A minibinder for a PqqD family protein from Frigoribacterium

The surface our binder covers has two parts: a stretch of strands and loops, where hydrophobic side chains lie among charged ones, and a largely nonpolar patch formed by helices. It belongs to our target, a PqqD family protein from Frigoribacterium, and the sequence we use may be just one domain of it.

Here is the target: MTDGEGTGRGPGEGRVAPAAGGPGAPGGRGAPTVDGRLVVRVSPRVAVARDGDALVVAQLDRSALRRLEGTAAELWARLDGVAAVDDLVDASLADHPGADPAAVREQVAAFVDQLLAEGLVERAERA

And here is the starting binder, 63 residues long: LNFGIIDLIDYLKRLLKSKSKKSRKRAKRYIRRFKKAFEEVGKGKEETKEIIRQLEELEKEAQ

Predicted complex (target, then binder):
Amino acid sequence: MTDGEGTGRGPGEGRVAPAAGGPGAPGGRGAPTVDGRLVVRVSPRVAVARDGDALVVAQLDRSALRRLEGTAAELWARLDGVAAVDDLVDASLADHPGADPAAVREQVAAFVDQLLAEGLVERAERA
Amino acid sequence: LNFGIIDLIDYLKRLLKSKSKKSRKRAKRYIRRFKKAFEEVGKGKEETKEIIRQLEELEKEAQ
């Protein structure tokens, strides 16, 4: 009886707790995801100026002064107190064929969350 | 998707450093427009006083 099997342990120790979040988004720990049913509208305290295809927006009660380009400018017109976040995601997917639906949802949610945090939009009641 | 949401003060600083006189003139026009808007509608807030001060500083740099 030869028992020559030593206890082999790989060098890859698991002492470090895996803090990996969901796939493709390792940041943003503890931040709540925006509800897809959320409806927002541009705040009445925001001034808007068009600059070609871009928008310049200013929250006049705060220090949020932003230039919106690309997809941000495209979605701004839909922040009308009627479209929910899910509708914004659907519109973005329709406008960007081949985009990953999960990634688009995360990006739209982060965008709306930023606008809420800066007071550029406000929650709207559902009809 | 590339969301373009940019700090306008930083954008205006870039335009003021541009070699293009057209870009610098555009920046001066935006500075005046938004300073006026904050003075007319946003007055009485400490946050708006700081943004007005930043716009005034940019205005001086543009001379």

The binder lays a short strand along target Arg67 and Glu69, backbone to backbone, and sets its Phe3 against the helical patch. Its own three helices cover the region around target Val56, Ala58, Leu60 and Leu65. Every structure and binding outcome here is computed, with no experiment behind it. We make each variant from the best design so far, the incumbent, and compare it with that design.

Variant 1. Following F38L, in the binder's second helix, predicted binding is reduced. The phenylalanine rests against target Ala58, Leu60 and Leu65, and with leucine the binder can no longer be placed reliably. Leucine is hydrophobic too, so this site may need the broad face of a ring. We keep the starting design.

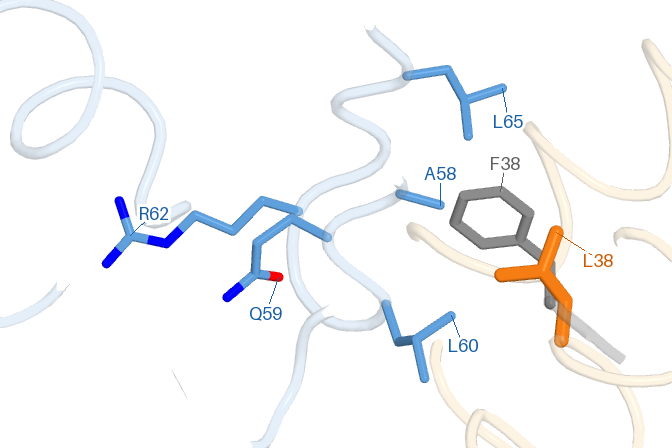
F38L beside target Ala58, Leu60 and Leu65, with the old side chain gray, the new one orange and target residues blue. These views use one predicted model apiece and draw its polar contacts as dashes; some don't hold up in repeat predictions, and the text doesn't count them.

Variant 2. I6D, in the binder's strand, is predicted to weaken binding. The isoleucine makes a backbone hydrogen bond with target Arg67 and lies against target Glu69. The variant's position is uncertain, but aspartate is a poor strand former and would bring a negative charge near that glutamate. Isoleucine stays.

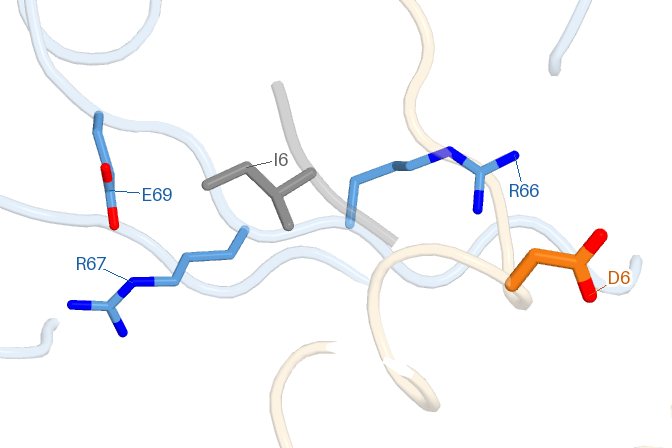
I6D, overlaid on the earlier pose, with target Arg66, Arg67 and Glu69.

Variant 3. Predicted affinity after Y11E, in the first helix, stands level with the incumbent's. Glutamate touches target Arg67, as tyrosine does, while binder Asp7 loses its salt bridge to target Arg66. Neither the ring nor that bridge seems essential here, but with no gain we leave the mutation behind.

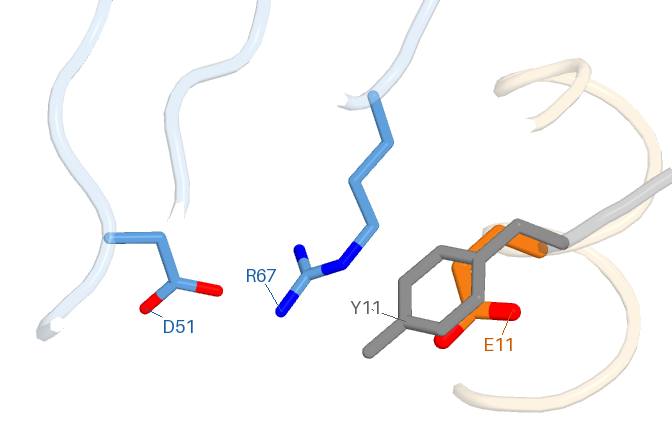
Y11E with target Asp51 and Arg67.

Variant 4. The prediction for Y11F is affinity-neutral. Removing the hydroxyl leaves the ring against target Arg67, which suggests that the hydroxyl adds little in this design. The incumbent is unchanged.

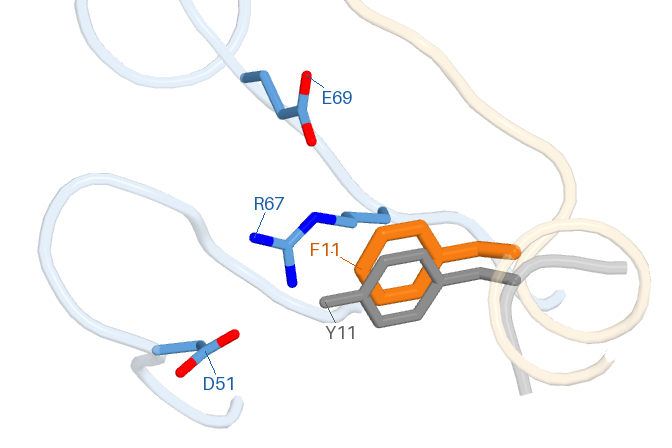
Y11F near target Asp51, Arg67 and Glu69.

Variant 5. Following I5Q, in the strand, modelled binding is reduced. The isoleucine sits against target Arg66 and Leu68, whereas the glutamine variant finds no dependable placement. A branched, nonpolar side chain probably suits both the strand and the neighboring leucine better than an amide does, and we retain it.

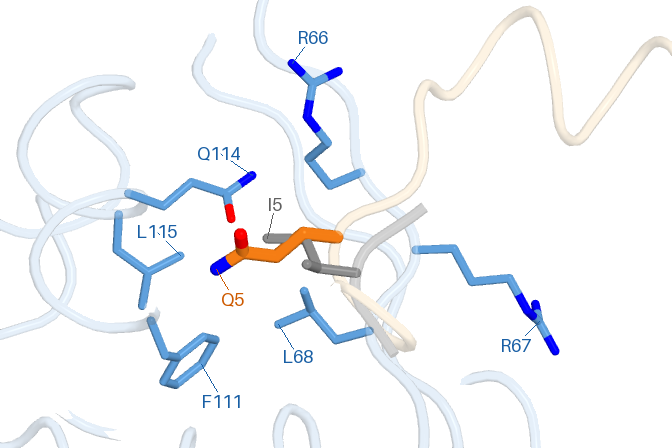
I5Q, overlaid on the earlier pose, with target Arg66, Leu68, Phe111 and Gln114.

Variant 6. Y30L, in the second helix, greatly strengthens predicted binding. The tyrosine touches target Asp51 and hydrogen-bonds to it; leucine gives that up and meets target Val56 instead. Perhaps a smaller, nonpolar side chain fits this edge of the interface well enough to outweigh a lost hydrogen bond. We carry Y30L forward in a new incumbent.

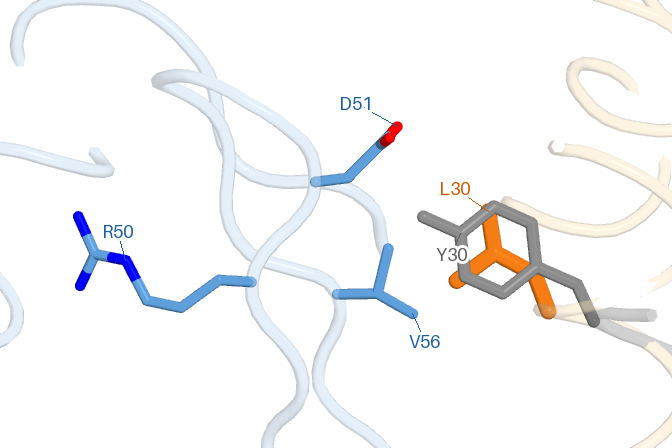
Y30L with target Arg50, Asp51 and Val56.

Variant 7. Computed affinity after L30M is about level with the incumbent's. Methionine contacts target Asp51 rather than Val56, and binder Leu8 loses touch with target Arg66. So the Val56 contact alone is unlikely to explain the previous gain; replacing the bulky tyrosine ring with an aliphatic chain may matter more. We stay with leucine.

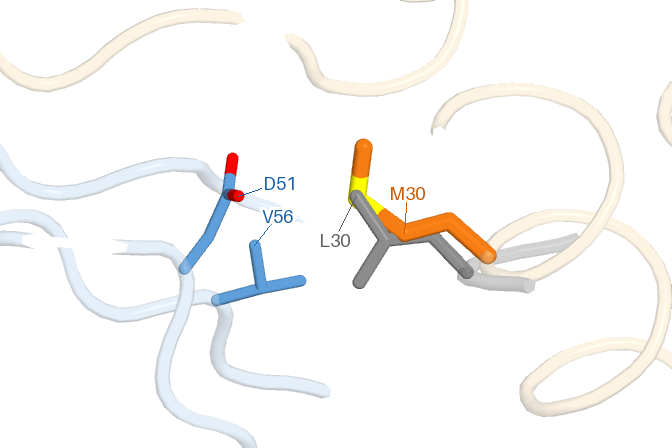
L30M with target Asp51 and Val56.

Variant 8. For I6P, back in the strand, the prediction is strongly affinity-reducing. We have no trustworthy structure of this complex, but recall that the isoleucine pairs its backbone with target Arg67. Proline lacks an amide hydrogen and constrains the chain, so, like aspartate, it plausibly upsets that pairing. We discard it.

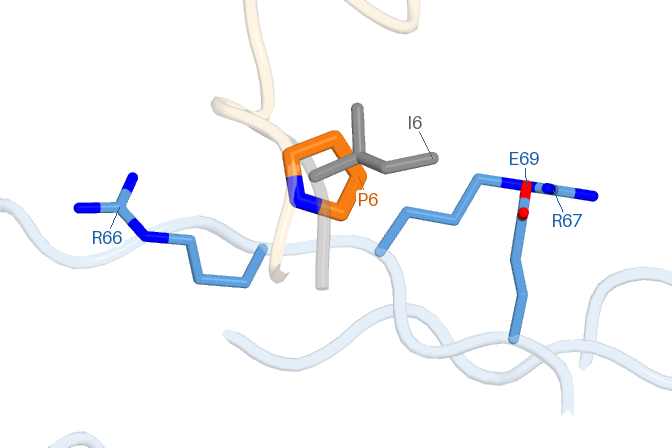
I6P, overlaid on the earlier pose, with target Arg66, Arg67 and Glu69.

Variant 9. Following A37L, in the second helix, predicted binding is essentially unaltered. The contact at this position moves from target Leu60 to Ala49. Binder Glu47 picks up Leu60 and a salt bridge to target Arg45, while binder Arg33 trades target Ala49 for a hydrogen bond to the backbone of target Arg50. Binder Phe3 and Phe34 lose target Ala72 and Ala47, respectively. The gains and losses may cancel, and alanine remains.

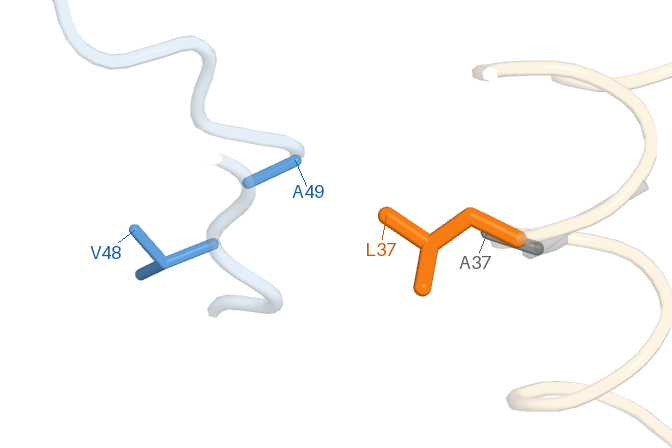
A37L, with the old binder overlaid on the new pose, beside target Val48 and Ala49.

Variant 10. Y11W, in the first helix, is expected to leave binding as it is. In this incumbent the tyrosine both touches target Arg67 and hydrogen-bonds to it, and tryptophan keeps the contact without the bond. The position looks tolerant of quite different side chains. We keep tyrosine.

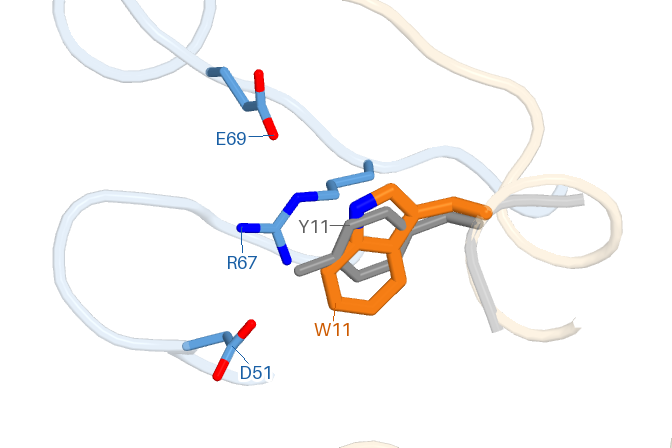
Y11W near target Asp51, Arg67 and Glu69.

Variant 11. Modelled affinity after E47W, in the third helix, falls below the incumbent's. Glutamate lies against target Arg62; tryptophan meets target Leu60 and Asp61 instead, and binder Thr48 loses its contact with Asp61. A large ring may sit awkwardly against this highly charged loop. The mutation is dropped.

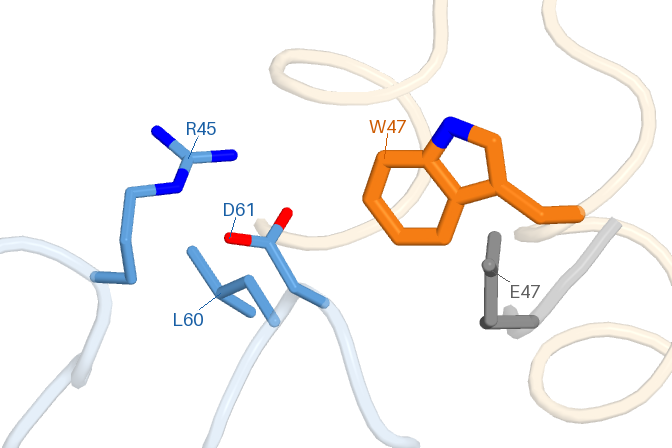
E47W, with the old binder overlaid on the new pose, beside target Arg45, Leu60 and Asp61.

Variant 12. The prediction for F38Y, in the second helix, is affinity-enhancing. The ring keeps target Ala58 and Leu60 and exchanges Leu65 for Gln59. The residue now also hydrogen-bonds to the backbone of target Gln59, Arg62 and Ala64, so the added hydroxyl probably anchors it in that loop. Elsewhere, binder Glu47 gains backbone hydrogen bonding with target Ser63, and binder Leu8 reaches target Arg67. F38Y joins Y30L in the incumbent.

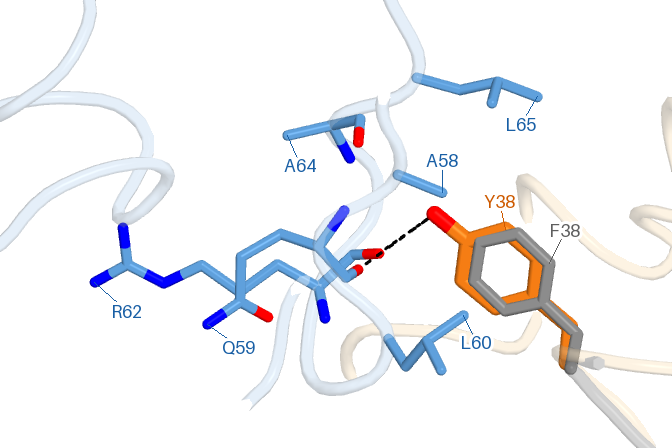
F38Y with target Ala58, Gln59, Leu60, Arg62 and Ala64.

Variant 13. Following K45H, in the loop before the third helix, computed binding is about the same. Lysine forms a salt bridge with target Asp61 but sits near the like charge of target Arg45. Histidine hydrogen-bonds to Asp61 and avoids that repulsion. However, binder Tyr38 loses its packing with target Gln59 and its bond to Arg62, and binder Glu47 loses its backbone pairing with target Ser63. It looks like an even trade, and lysine stays.

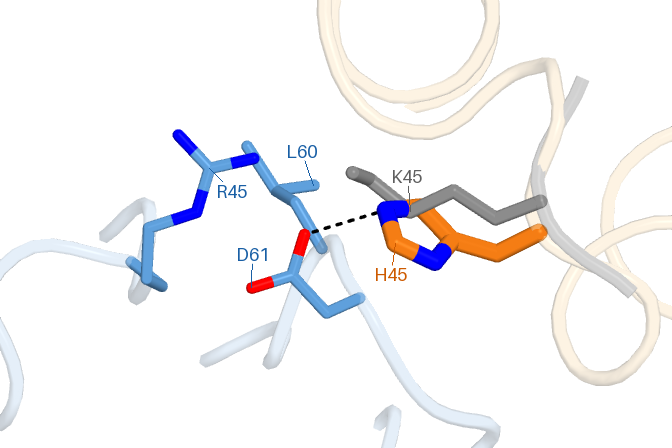
K45H with target Arg45, Leu60 and Asp61.

Variant 14. N2R, near the binder's amino terminus, leaves predicted binding much as it is. The backbone hydrogen bond with target Thr71 persists, and arginine adds a salt bridge to target Glu69. Such bridges often yield little where water competes for the charges, which may be the case here. We do not take it forward.

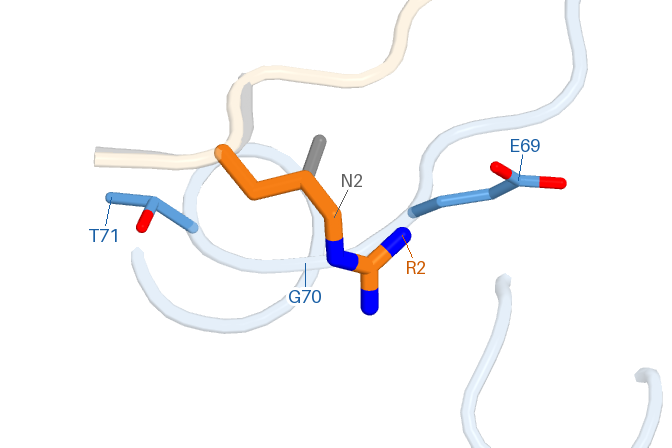
N2R with target Glu69, Gly70 and Thr71.

Variant 15. Expected affinity after R33W, in the second helix, stands below the incumbent's. Arginine only grazes target Val48 and Ala49, whereas tryptophan presses against both and against Ala47. Binder Leu1 gains a backbone hydrogen bond to target Gln107, binder Ile9 replaces binder Leu55 against target Leu65, and binder Arg26 is no longer close to the like charge of target Arg67. Most of that sounds favorable, so the contacts do not explain the loss. We keep arginine.

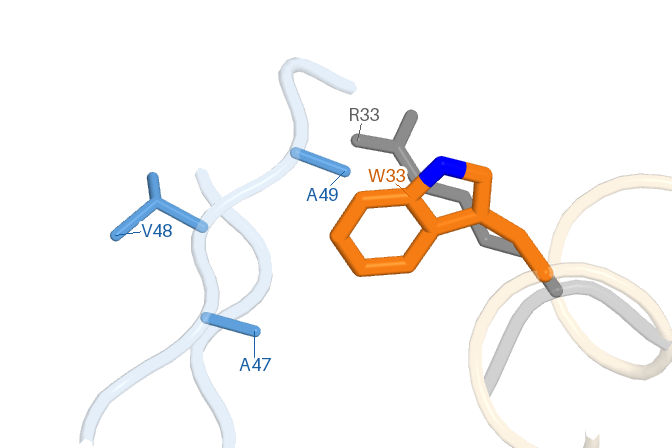
R33W with target Ala47, Val48 and Ala49.

Variant 16. For L1Q, at the very start of the chain, the prediction is affinity-neutral. Leucine leans on target His96 and Val104, while glutamine merely brushes target Gln107. Those terminal hydrophobic contacts apparently contribute little. The incumbent holds.

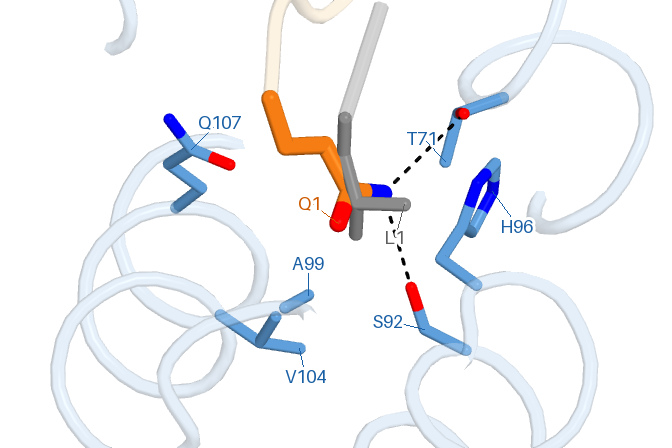
L1Q, with the old binder overlaid on the new pose, near target His96, Val104 and Gln107.

Variant 17. Following Y38R, predicted binding is sharply reduced. Arginine still hydrogen-bonds to the backbone of target Gln59, Arg62 and Ala64, but the packing against Ala58, Gln59 and Leu60 is gone. Binder Glu47 loses its bonds to target Ser63, and binder Ile51 leaves target Leu65 as binder Ile9 reaches it. Taken with the leucine variant, this suggests that the hydrogen bonds help only with an aromatic ring behind them. Tyrosine stays.

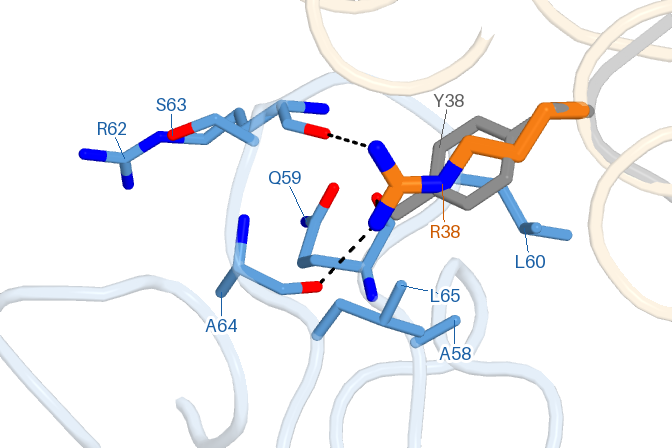
Y38R with target Ala58, Gln59, Leu60, Arg62, Ser63 and Ala64.

Variant 18. L8G, in the first helix, strengthens modelled binding. Leucine touches target Val56, Leu65, Arg66 and Arg67, and glycine keeps only the backbone hydrogen bond with Leu65. Around it, binder Ile9 gains target Leu65 as binder Leu55 loses it, binder Tyr11 gains target Asp51, and binder Arg26 is no longer near the like charge of target Arg67. Removing the side chain may let the helix settle more comfortably, though the contacts alone do not establish that. We carry L8G forward.

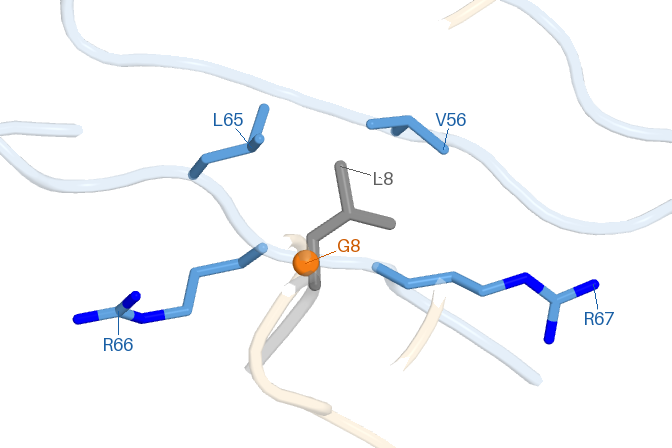
L8G with target Val56, Leu65, Arg66 and Arg67.

Our best design therefore carries Y30L, F38Y and L8G. It is predicted to bind far better than the starting design, and its interface is modelled with confidence.

Here is its sequence: LNFGIIDGIDYLKRLLKSKSKKSRKRAKRLIRRFKKAYEEVGKGKEETKEIIRQLEELEKEAQ

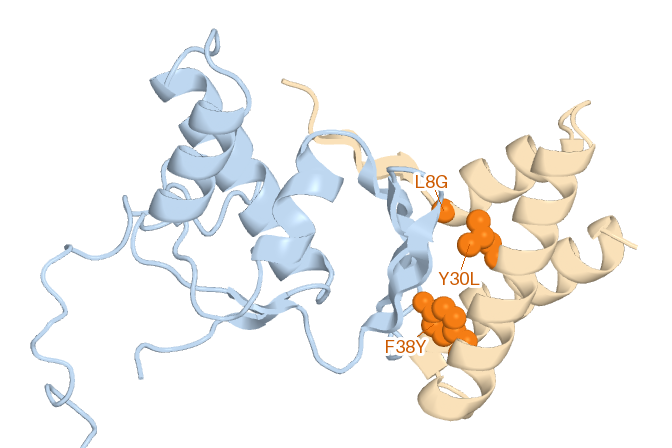
The whole final complex, with the target pale blue, the binder pale orange and the side chains that differ from the start as orange spheres.

So what does this target want from a binder? The predictions favor a strand that pairs with target Arg67 and Glu69, with branched hydrophobic residues at binder positions 5 and 6. They favor tyrosine at binder position 38, with its ring against target Ala58 and Leu60 and its hydroxyl at the backbone of the adjoining loop. They prefer leucine or methionine to tyrosine at binder position 30, and glycine to leucine at position 8, where the backbone meets target Leu65. Binder Phe3 and Phe34 cover the hydrophobic patches on the target's helices and strands, although no variant tests them.

The predictions argue against glutamine at binder position 5, aspartate or proline at 6, loss of the ring at 38, and tryptophan at 33 or 47. Binder positions 1, 2, 11, 37 and 45 accept the mutations tried, without benefit. On this surface, they appear to favor intact backbone pairing and side chains that fit their sites over simply adding contacts.